Biochemist: The target is a HYD1 signature containing ADP-ribosyltransferase family protein from Gammaproteobacteria: MRVRHYTNRKGSNGIEESRKIIARDNNRIYVESASKKPLSPVEAEGKYQLKPGKSKDYVEFDVSESKTELVENPRYHTDELTIKGDFELDDDCNLKVTRRR

The starting nanobody, numbered sequentially along its chain, is: QVQLVESGGGLVQAGGSLRLACIASGRTFEDYHMAWFRQAPGKEREFVAAIISTGDLTYYGESVKGRFTISRDNAKNTVYLQMNRLKPEDTAVYFCAATKRRIIRIVDPSDYDFWGQGTQVTVSS

Backbone model:
């Protein structure tokens, strides 16, 4: 499946250089389906509780559904799509980095 | 204490369509994540599609993307699988599955707690 991960410029540059996404909160990488229109920076900050002004970029890549987990957010009772642990981006993942201002 | 009953299976020619239904009996259908799995003879159970309890997120196995559509009707306690452009390789027993777990591996049948008896789909060339 194709997924999208929101990040800041330091994160998008680091991912592009290392081809690795480091898990943060709860040892998970939070993603959404890339089939949906990308969230605006403000929308992404609200949805993923990110620091204001830090979620301007996003990366898109392919991941096996078998590497994903659906996790309920206990505060909002919303389901979040995640990858558990750090994720190595191989050549077949079709990594695309989008930088926004 | 949810019981799941599939229907709508049958024999269809390649390129045809079928619509499967899974009717849940029991309380709190709206709280369940629902999925379809399939199993062909001699193969392991394969993930087909899932829809979360709120109905706003859907997931598809790679082999069925763009051809199958999962949906739910909470008023009728029913989940549907619309299967279009059917191929002989879609021939299998199709199972409805349900879970309320807070953390699920969507494609993993071991994370689903309740299962139907299955309905046979046969696609002839």
């Amino acid at each position: 499946m194709r997924v999208r991960h929101y990040t800041n410029r330091k994160g998008s540059n680091g991912i592009e250089e290392s081809r690795k996404i480091i898990a943060r909160d709860n040892n998970r990488i939070y993603v959404e389906s890339a089939s949906k229109k990308p969230l605006s920076p403000v929308e992404a900050e609200g949805k993923y509780q990110l620091k204001p002004g830090k979620s301007k970029d996003y990366v898109e890549f392919d991941v096996s559904e078998s590497k994903t987990e659906l996790v309920e957010n206990p505060r909002y009772h919303t389901d979040e799509l995640t990858i558990k642990g750090d994720f190595e981006l191989d050549d077949d993942c079709n990594l695309k980095v989008t930088r926004r201002r | 204490q949810v019981q799941l009953v599939e229907s709508g299976g049958g024999l269809v020619q390649a390129g045809g369509s079928l619509r499967l239904a899974c009717i849940a009996s029991g309380r709190t259908f709206e709280d369940y994540h629902m999925a379809w799995f399939r199993q062909a003879p001699g193969k392991e159970r394969e993930f087909v599609a899932a829809i979360i309890s709120t109905g706003d997120l859907t997931y598809y196995g790679e082999s069925v993307k763009g051809r199958f559509t999962i949906s739910r009707d909470n008023a009728k306690n029913t989940v549907y699988l619309q299967m279009n452009r059917l191929k002989p390789e879609d021939t299998a027993v199709y199972f409805c599955a349900a879970t309320k777990r807070r953390i699920i591996r969507i494609v993993d049948p071991s994370d689903y707690d309740f299962w139907g008896q299955g309905t046979q789909v046969t696609v002839s060339s």

Structural biologist: Every structure and binding outcome here comes from prediction, not measurement.

Biochemist: If we introduce Ile104Val into the binder's CDR3, should we expect an improvement?

Structural biologist: Yes, a large one is expected, and this mutant becomes the parent. The starting design has no reliable placement on the target, whereas Val104 forms a backbone-to-backbone hydrogen bond with target Leu70. That bond doesn't itself explain why valine is preferred.

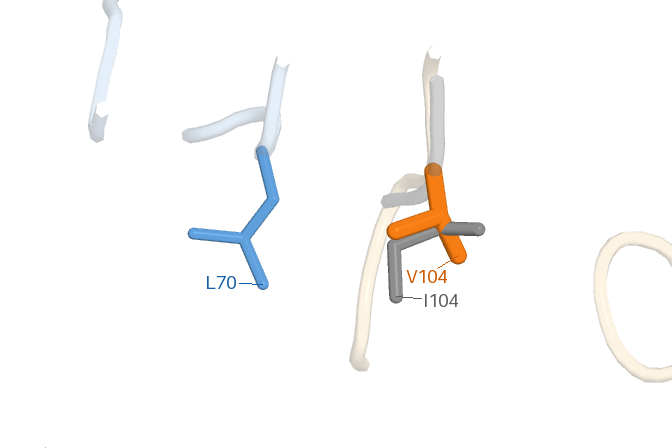
Ile104Val beside target Leu70, with the old side chain gray, the new one orange and the target blue. Throughout, dashed lines are the polar contacts of just the one model drawn; the text counts only contacts that most of the models share.

Biochemist: Is the Ile52Met, Arg102Leu, Ile103Phe mutant stronger or weaker than the parent?

Structural biologist: Far weaker, by prediction. In the parent, CDR2's Ile52 rests against target Leu70, while in CDR3, Arg102 pairs backbones with target Glu72 and Ile103 lies against target Val71. The mutant has no dependable docking, and the three mutations can't be judged separately.

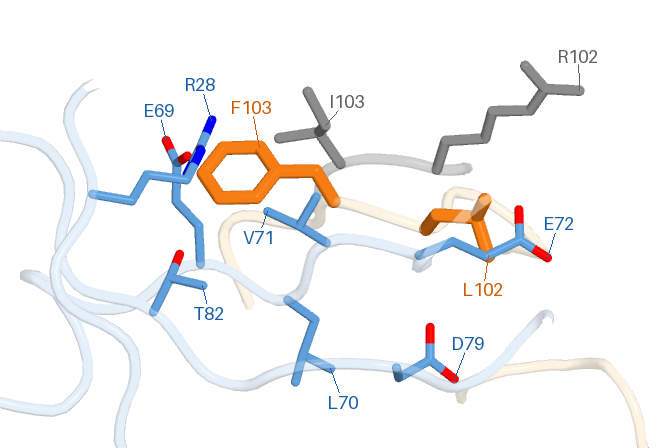
Arg102Leu and Ile103Phe overlaid on the parent's pose, near target Glu69, Val71 and Glu72.

Biochemist: Tell me if Val104Ser compromises binding.

Structural biologist: Yes, predicted binding suffers badly, and no convincing complex remains. Serine could in principle make the same backbone bond to target Leu70, but valine may better hold an extended strand. Isoleucine also favors strands, so size probably matters too.

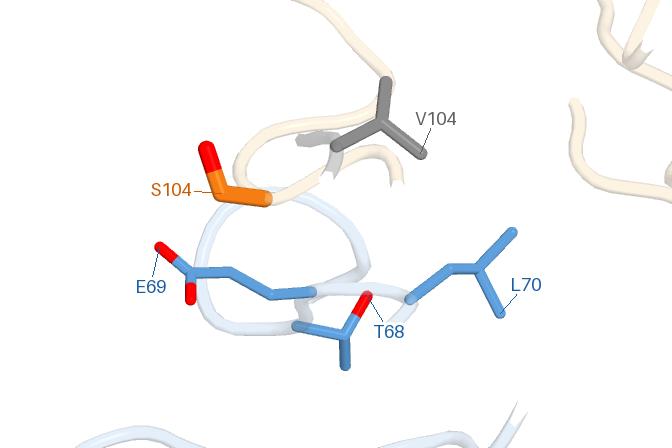
Val104Ser overlaid on the parent's pose, beside target Thr68, Glu69 and Leu70.

Biochemist: Should we expect Asp56Gly, Tyr59Asp and Arg105Glu together to help?

Structural biologist: No, expect a steep decline, with no trustworthy placement. In the parent's CDR2, Asp56 forms a salt bridge with target Lys36, and Tyr59 lies against target Met1 and Glu65. CDR3's Arg105 meets target Glu69. New acids facing those glutamates could be repelled, though no single mutation is isolated.

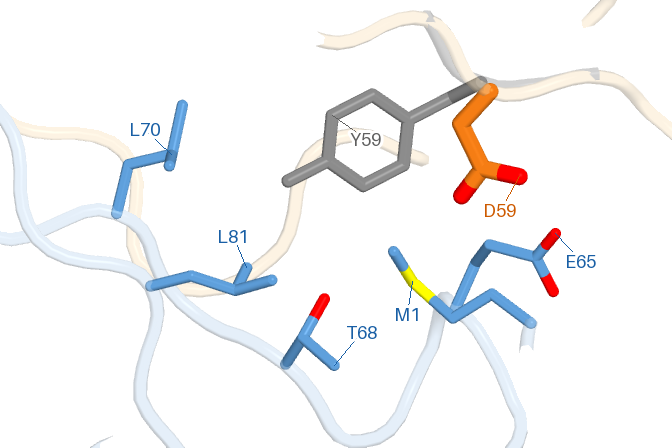
Tyr59Asp overlaid on the parent's pose, near target Met1, Glu65 and Leu81.

Biochemist: Is Val107Thr a stronger or weaker binder?

Structural biologist: Neither; it is predicted to be about on par, so the parent stays. Both side chains at this CDR3 position sit against target Glu65 and Ser66. Threonine has nearly valine's shape, and these polar neighbors plausibly tolerate its hydroxyl.

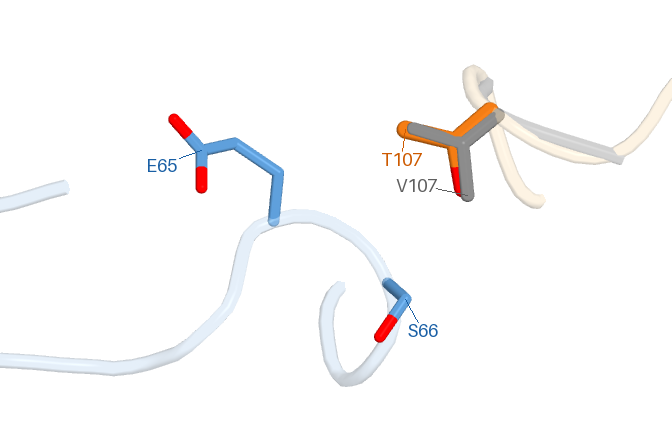
Val107Thr beside target Glu65 and Ser66.

Biochemist: Does Ile103Thr compromise binding?

Structural biologist: Yes, modelled binding weakens. Isoleucine packs against target Val71, while threonine only grazes target Arg28, Glu69, Leu70 and Val71. The smaller, more polar side chain seems to give up hydrophobic contact that this parent relies on.

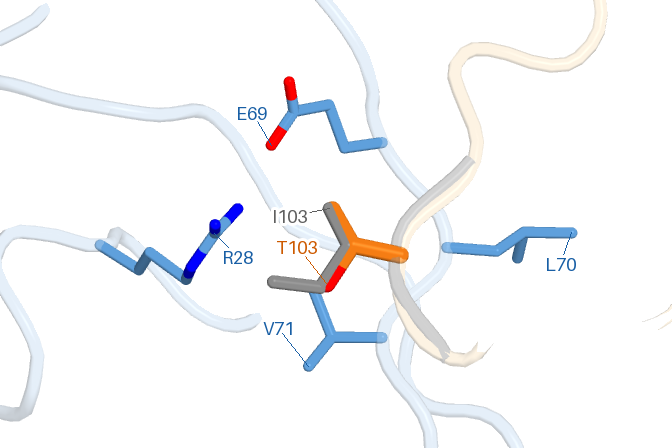
Ile103Thr among target Arg28, Glu69, Leu70 and Val71.

Biochemist: If we introduce Arg102Pro, should the binder improve?

Structural biologist: No, expect no meaningful change, and the parent keeps arginine. Proline loses the packing against target Glu72 but preserves the backbone hydrogen bond to it. That suggests the main chain matters more here than the positive charge.

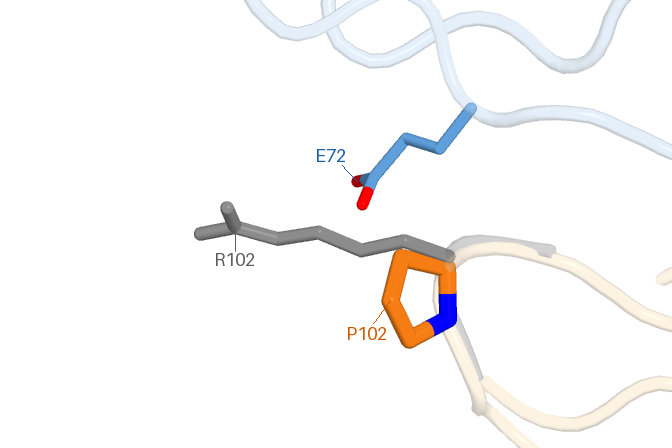
Arg102Pro beside target Glu72.

Biochemist: Is the Asp56Ser, Ile103Leu, Ile106Pro mutant stronger or weaker?

Structural biologist: Much weaker in the prediction, without a credible bound arrangement. The parent's residues contact target Lys36, Val71 and Leu70, respectively. Serine cannot keep the salt bridge, leucine branches differently, and proline might distort CDR3, but their shares of the loss are unknown.

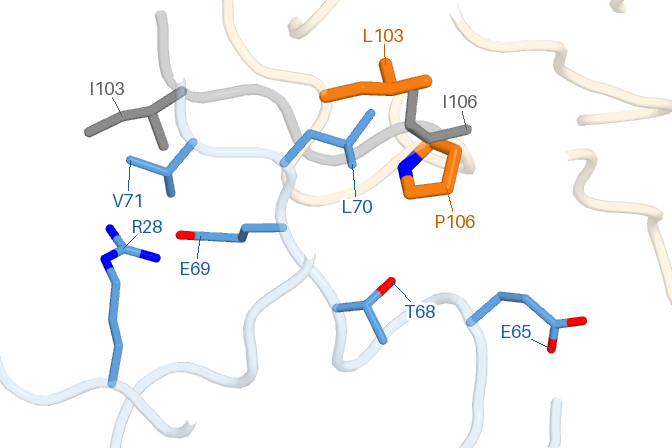
Ile103Leu and Ile106Pro overlaid on the parent's pose, near target Glu69, Leu70 and Val71.

Biochemist: Tell me if combining Ser53Arg, Ile103Thr and Val107Thr compromises binding.

Structural biologist: It doesn't; predicted binding strengthens, and all three enter the new parent. In CDR2, Ser53 hardly reaches target Asp79, whereas Arg53 forms salt bridges with target Glu72 and Asp79 and a hydrogen bond to the backbone of target His77. Binder Thr103 makes only glancing contacts, and Thr107 stays against target Glu65. Neither threonine helps alone, so arginine is the likely contributor, though it isn't isolated here.

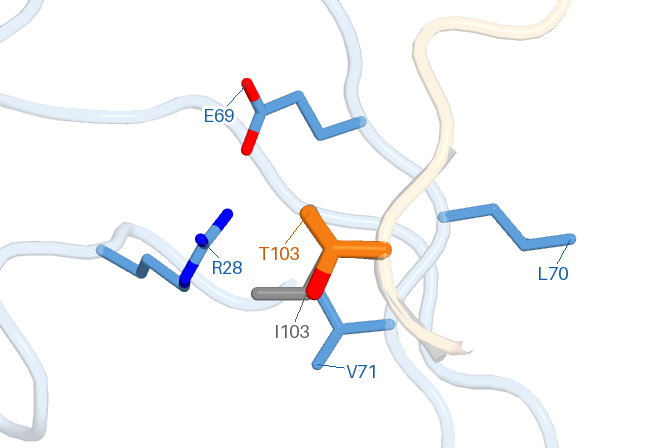
Ile103Thr, one of the three mutations, near target Arg28, Glu69, Leu70 and Val71.

Biochemist: Should we expect Arg53Trp to improve on that?

Structural biologist: No, expect a large decline. Tryptophan hydrogen-bonds to target Asp79 but loses the salt bridges and the bond to target His77. Binder Ile106 gains packing against target Leu70, yet a bulky neutral ring appears a poor substitute for a cation in this acidic patch.

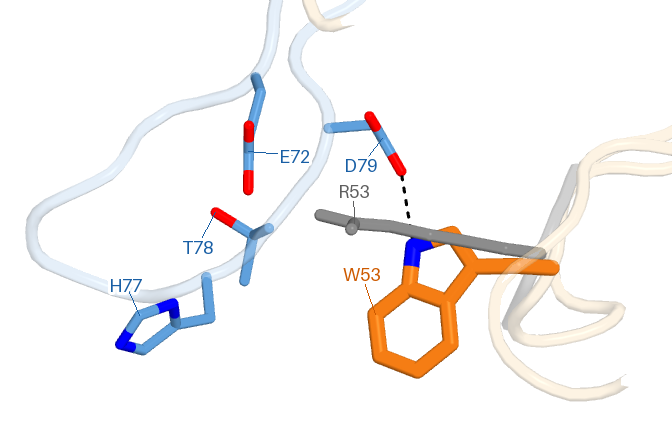
Arg53Trp beside target Glu72, His77, Thr78 and Asp79.

Biochemist: Is the reversion Thr103Ile stronger or weaker than the parent?

Structural biologist: Neither, computed binding is about level, so threonine stays. Isoleucine packs against target Glu69 and Val71, which threonine merely brushes. Perhaps that packing matters less once binder Arg53 supplies another anchor.

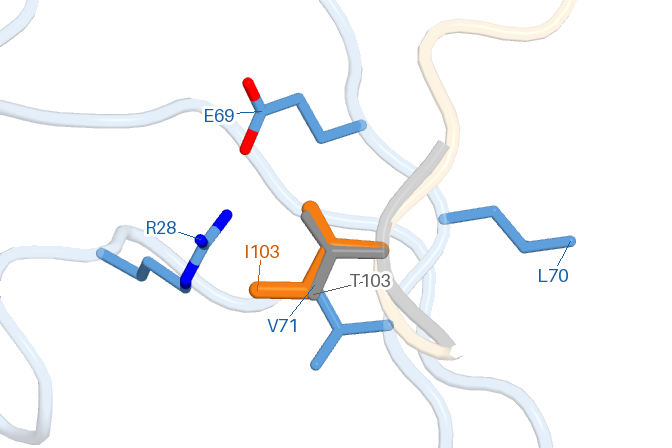
Thr103Ile among target Arg28, Glu69, Leu70 and Val71.

Biochemist: Do Ile52Leu, Arg102Lys and Thr103Ser together compromise binding?

Structural biologist: Yes, binding is predicted to weaken. Binder Leu52 and Lys102 retain the contacts with target Leu70 and Glu72, and Ser103 adds a hydrogen bond to target Glu69. Elsewhere, binder Ile106 settles against target Leu70, while binder Leu57 loses its packing with target Leu81. These mixed changes identify no clear cause.

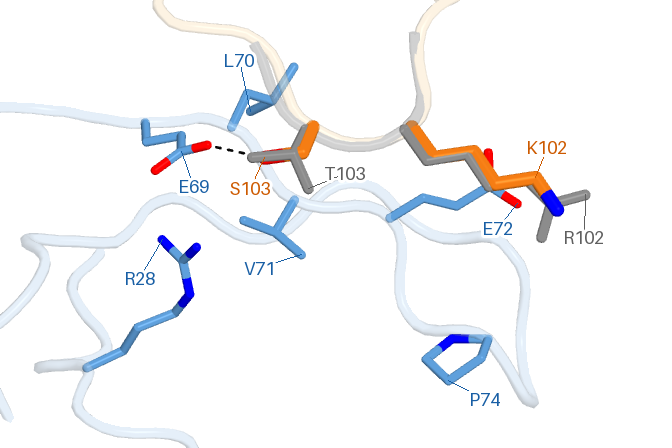
Arg102Lys and Thr103Ser near target Glu69, Val71, Glu72 and Pro74.

Biochemist: If we introduce Tyr59His, should we expect a gain?

Structural biologist: No, expect a decline. Histidine still lies against target Met1 and Glu65. Binder Tyr60 gains a backbone hydrogen bond to target Glu65, and binder Ile106 packs against target Leu70, but binder Arg53 loses its salt bridge to target Glu72. The smaller ring may shift how CDR2 sits.

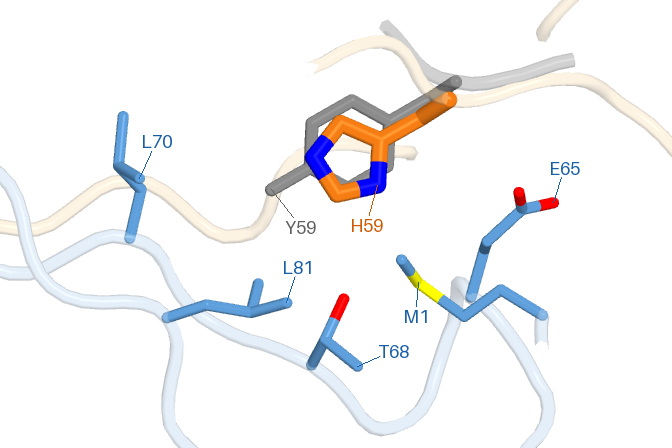
Tyr59His near target Met1, Glu65 and Leu81.

Biochemist: Is Arg102Thr stronger or weaker?

Structural biologist: Neither, it is modelled as about equal, and the parent is unchanged. Threonine keeps both the backbone bond and the packing with target Glu72. As with proline, the arginine side chain looks dispensable.

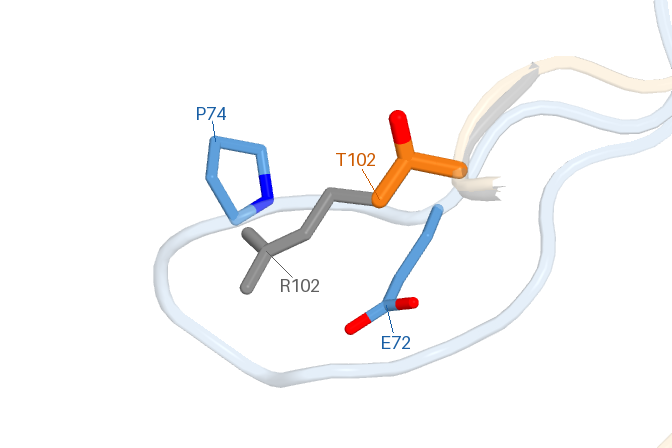
Arg102Thr beside target Glu72 and Pro74.

Biochemist: Tell me if Arg53Thr compromises binding.

Structural biologist: Yes, expected binding falls. Threonine scarcely reaches target Asp79, and the salt bridges and the bond to target His77 disappear. With both a small and a large neutral replacement faring worse, arginine's charge and reach probably matter.

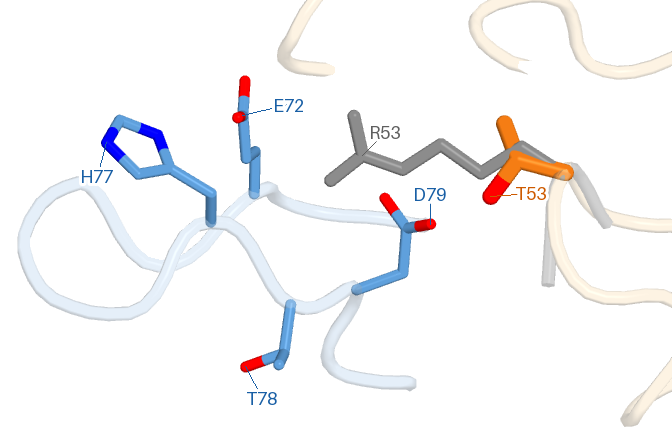
Arg53Thr beside target Glu72, His77, Thr78 and Asp79.

Biochemist: Should we expect Ile106Met to improve the binder?

Structural biologist: Yes, improvement is expected, and this becomes the parent. Isoleucine only skims target Leu70, whereas the longer, flexible methionine packs against it. Binder Tyr60 gains a backbone hydrogen bond to target Glu65, and binder Thr103 settles against target Glu69, although binder Val104 loses packing with Leu70. Methionine may let the surrounding interface seat better.

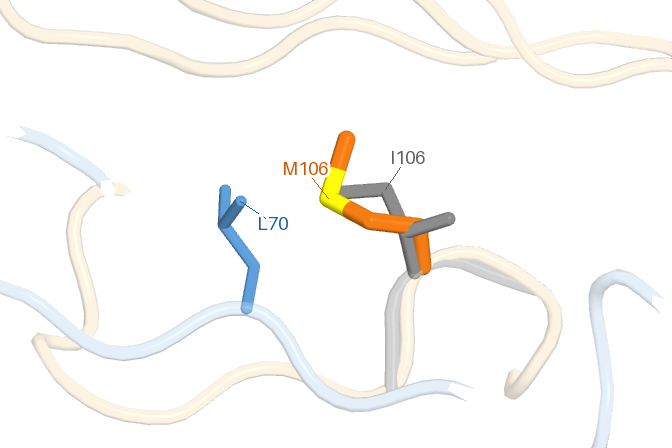
Ile106Met beside target Leu70.

Biochemist: Is Met106Thr stronger or weaker than that parent?

Structural biologist: Weaker, by prediction. Threonine still contacts target Leu70, but the binder loses Tyr60's bond to target Glu65 and Thr103's packing with target Glu69. Touching Leu70 apparently isn't enough; the short, branched side chain may support its neighbors less well.

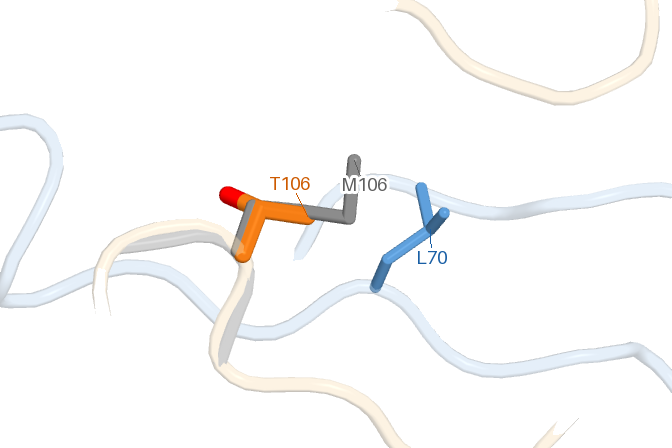
Met106Thr beside target Leu70.

Biochemist: Which design is best overall?

Structural biologist: The one carrying Ser53Arg, Ile103Thr, Ile104Val, Ile106Met and Val107Thr. It has a confidently modelled interface and is predicted to bind far better than the start: QVQLVESGGGLVQAGGSLRLACIASGRTFEDYHMAWFRQAPGKEREFVAAIIRTGDLTYYGESVKGRFTISRDNAKNTVYLQMNRLKPEDTAVYFCAATKRRTVRMTDPSDYDFWGQGTQVTVSS

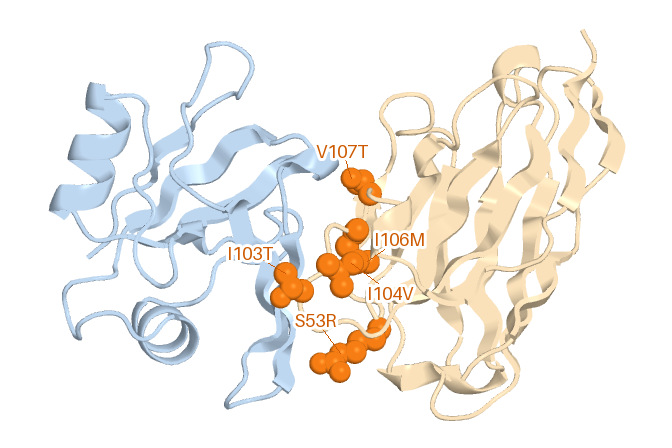
The final complex, with the target pale blue, the binder pale orange and side chains differing from the start as orange spheres.

Biochemist: What does this target want from a binder?

Structural biologist: The predictions favor a CDR3 that pairs backbones with the target strand at Leu70 and Glu72. On the binder, that means valine at 104, supported by a flexible hydrophobic methionine at 106. Position 102 tolerates proline or threonine, 107 takes valine or threonine, and 103 accepts threonine as well as isoleucine in the Arg53 background.

In CDR2, they favor a long cation at 53, reaching target Asp79 and the His77 backbone, and tyrosine at 59 against target Met1, Glu65 and Leu81. The best design also keeps Ile52 on target Leu70, Leu57 on target Leu81 and Asp56 paired with target Lys36, though none is tested alone.

They disfavor serine or isoleucine at binder position 104, tryptophan or threonine at 53, histidine at 59 and threonine at 106. Acids facing the target's glutamates and proline at 106 also look risky, although that evidence comes only from combined mutations.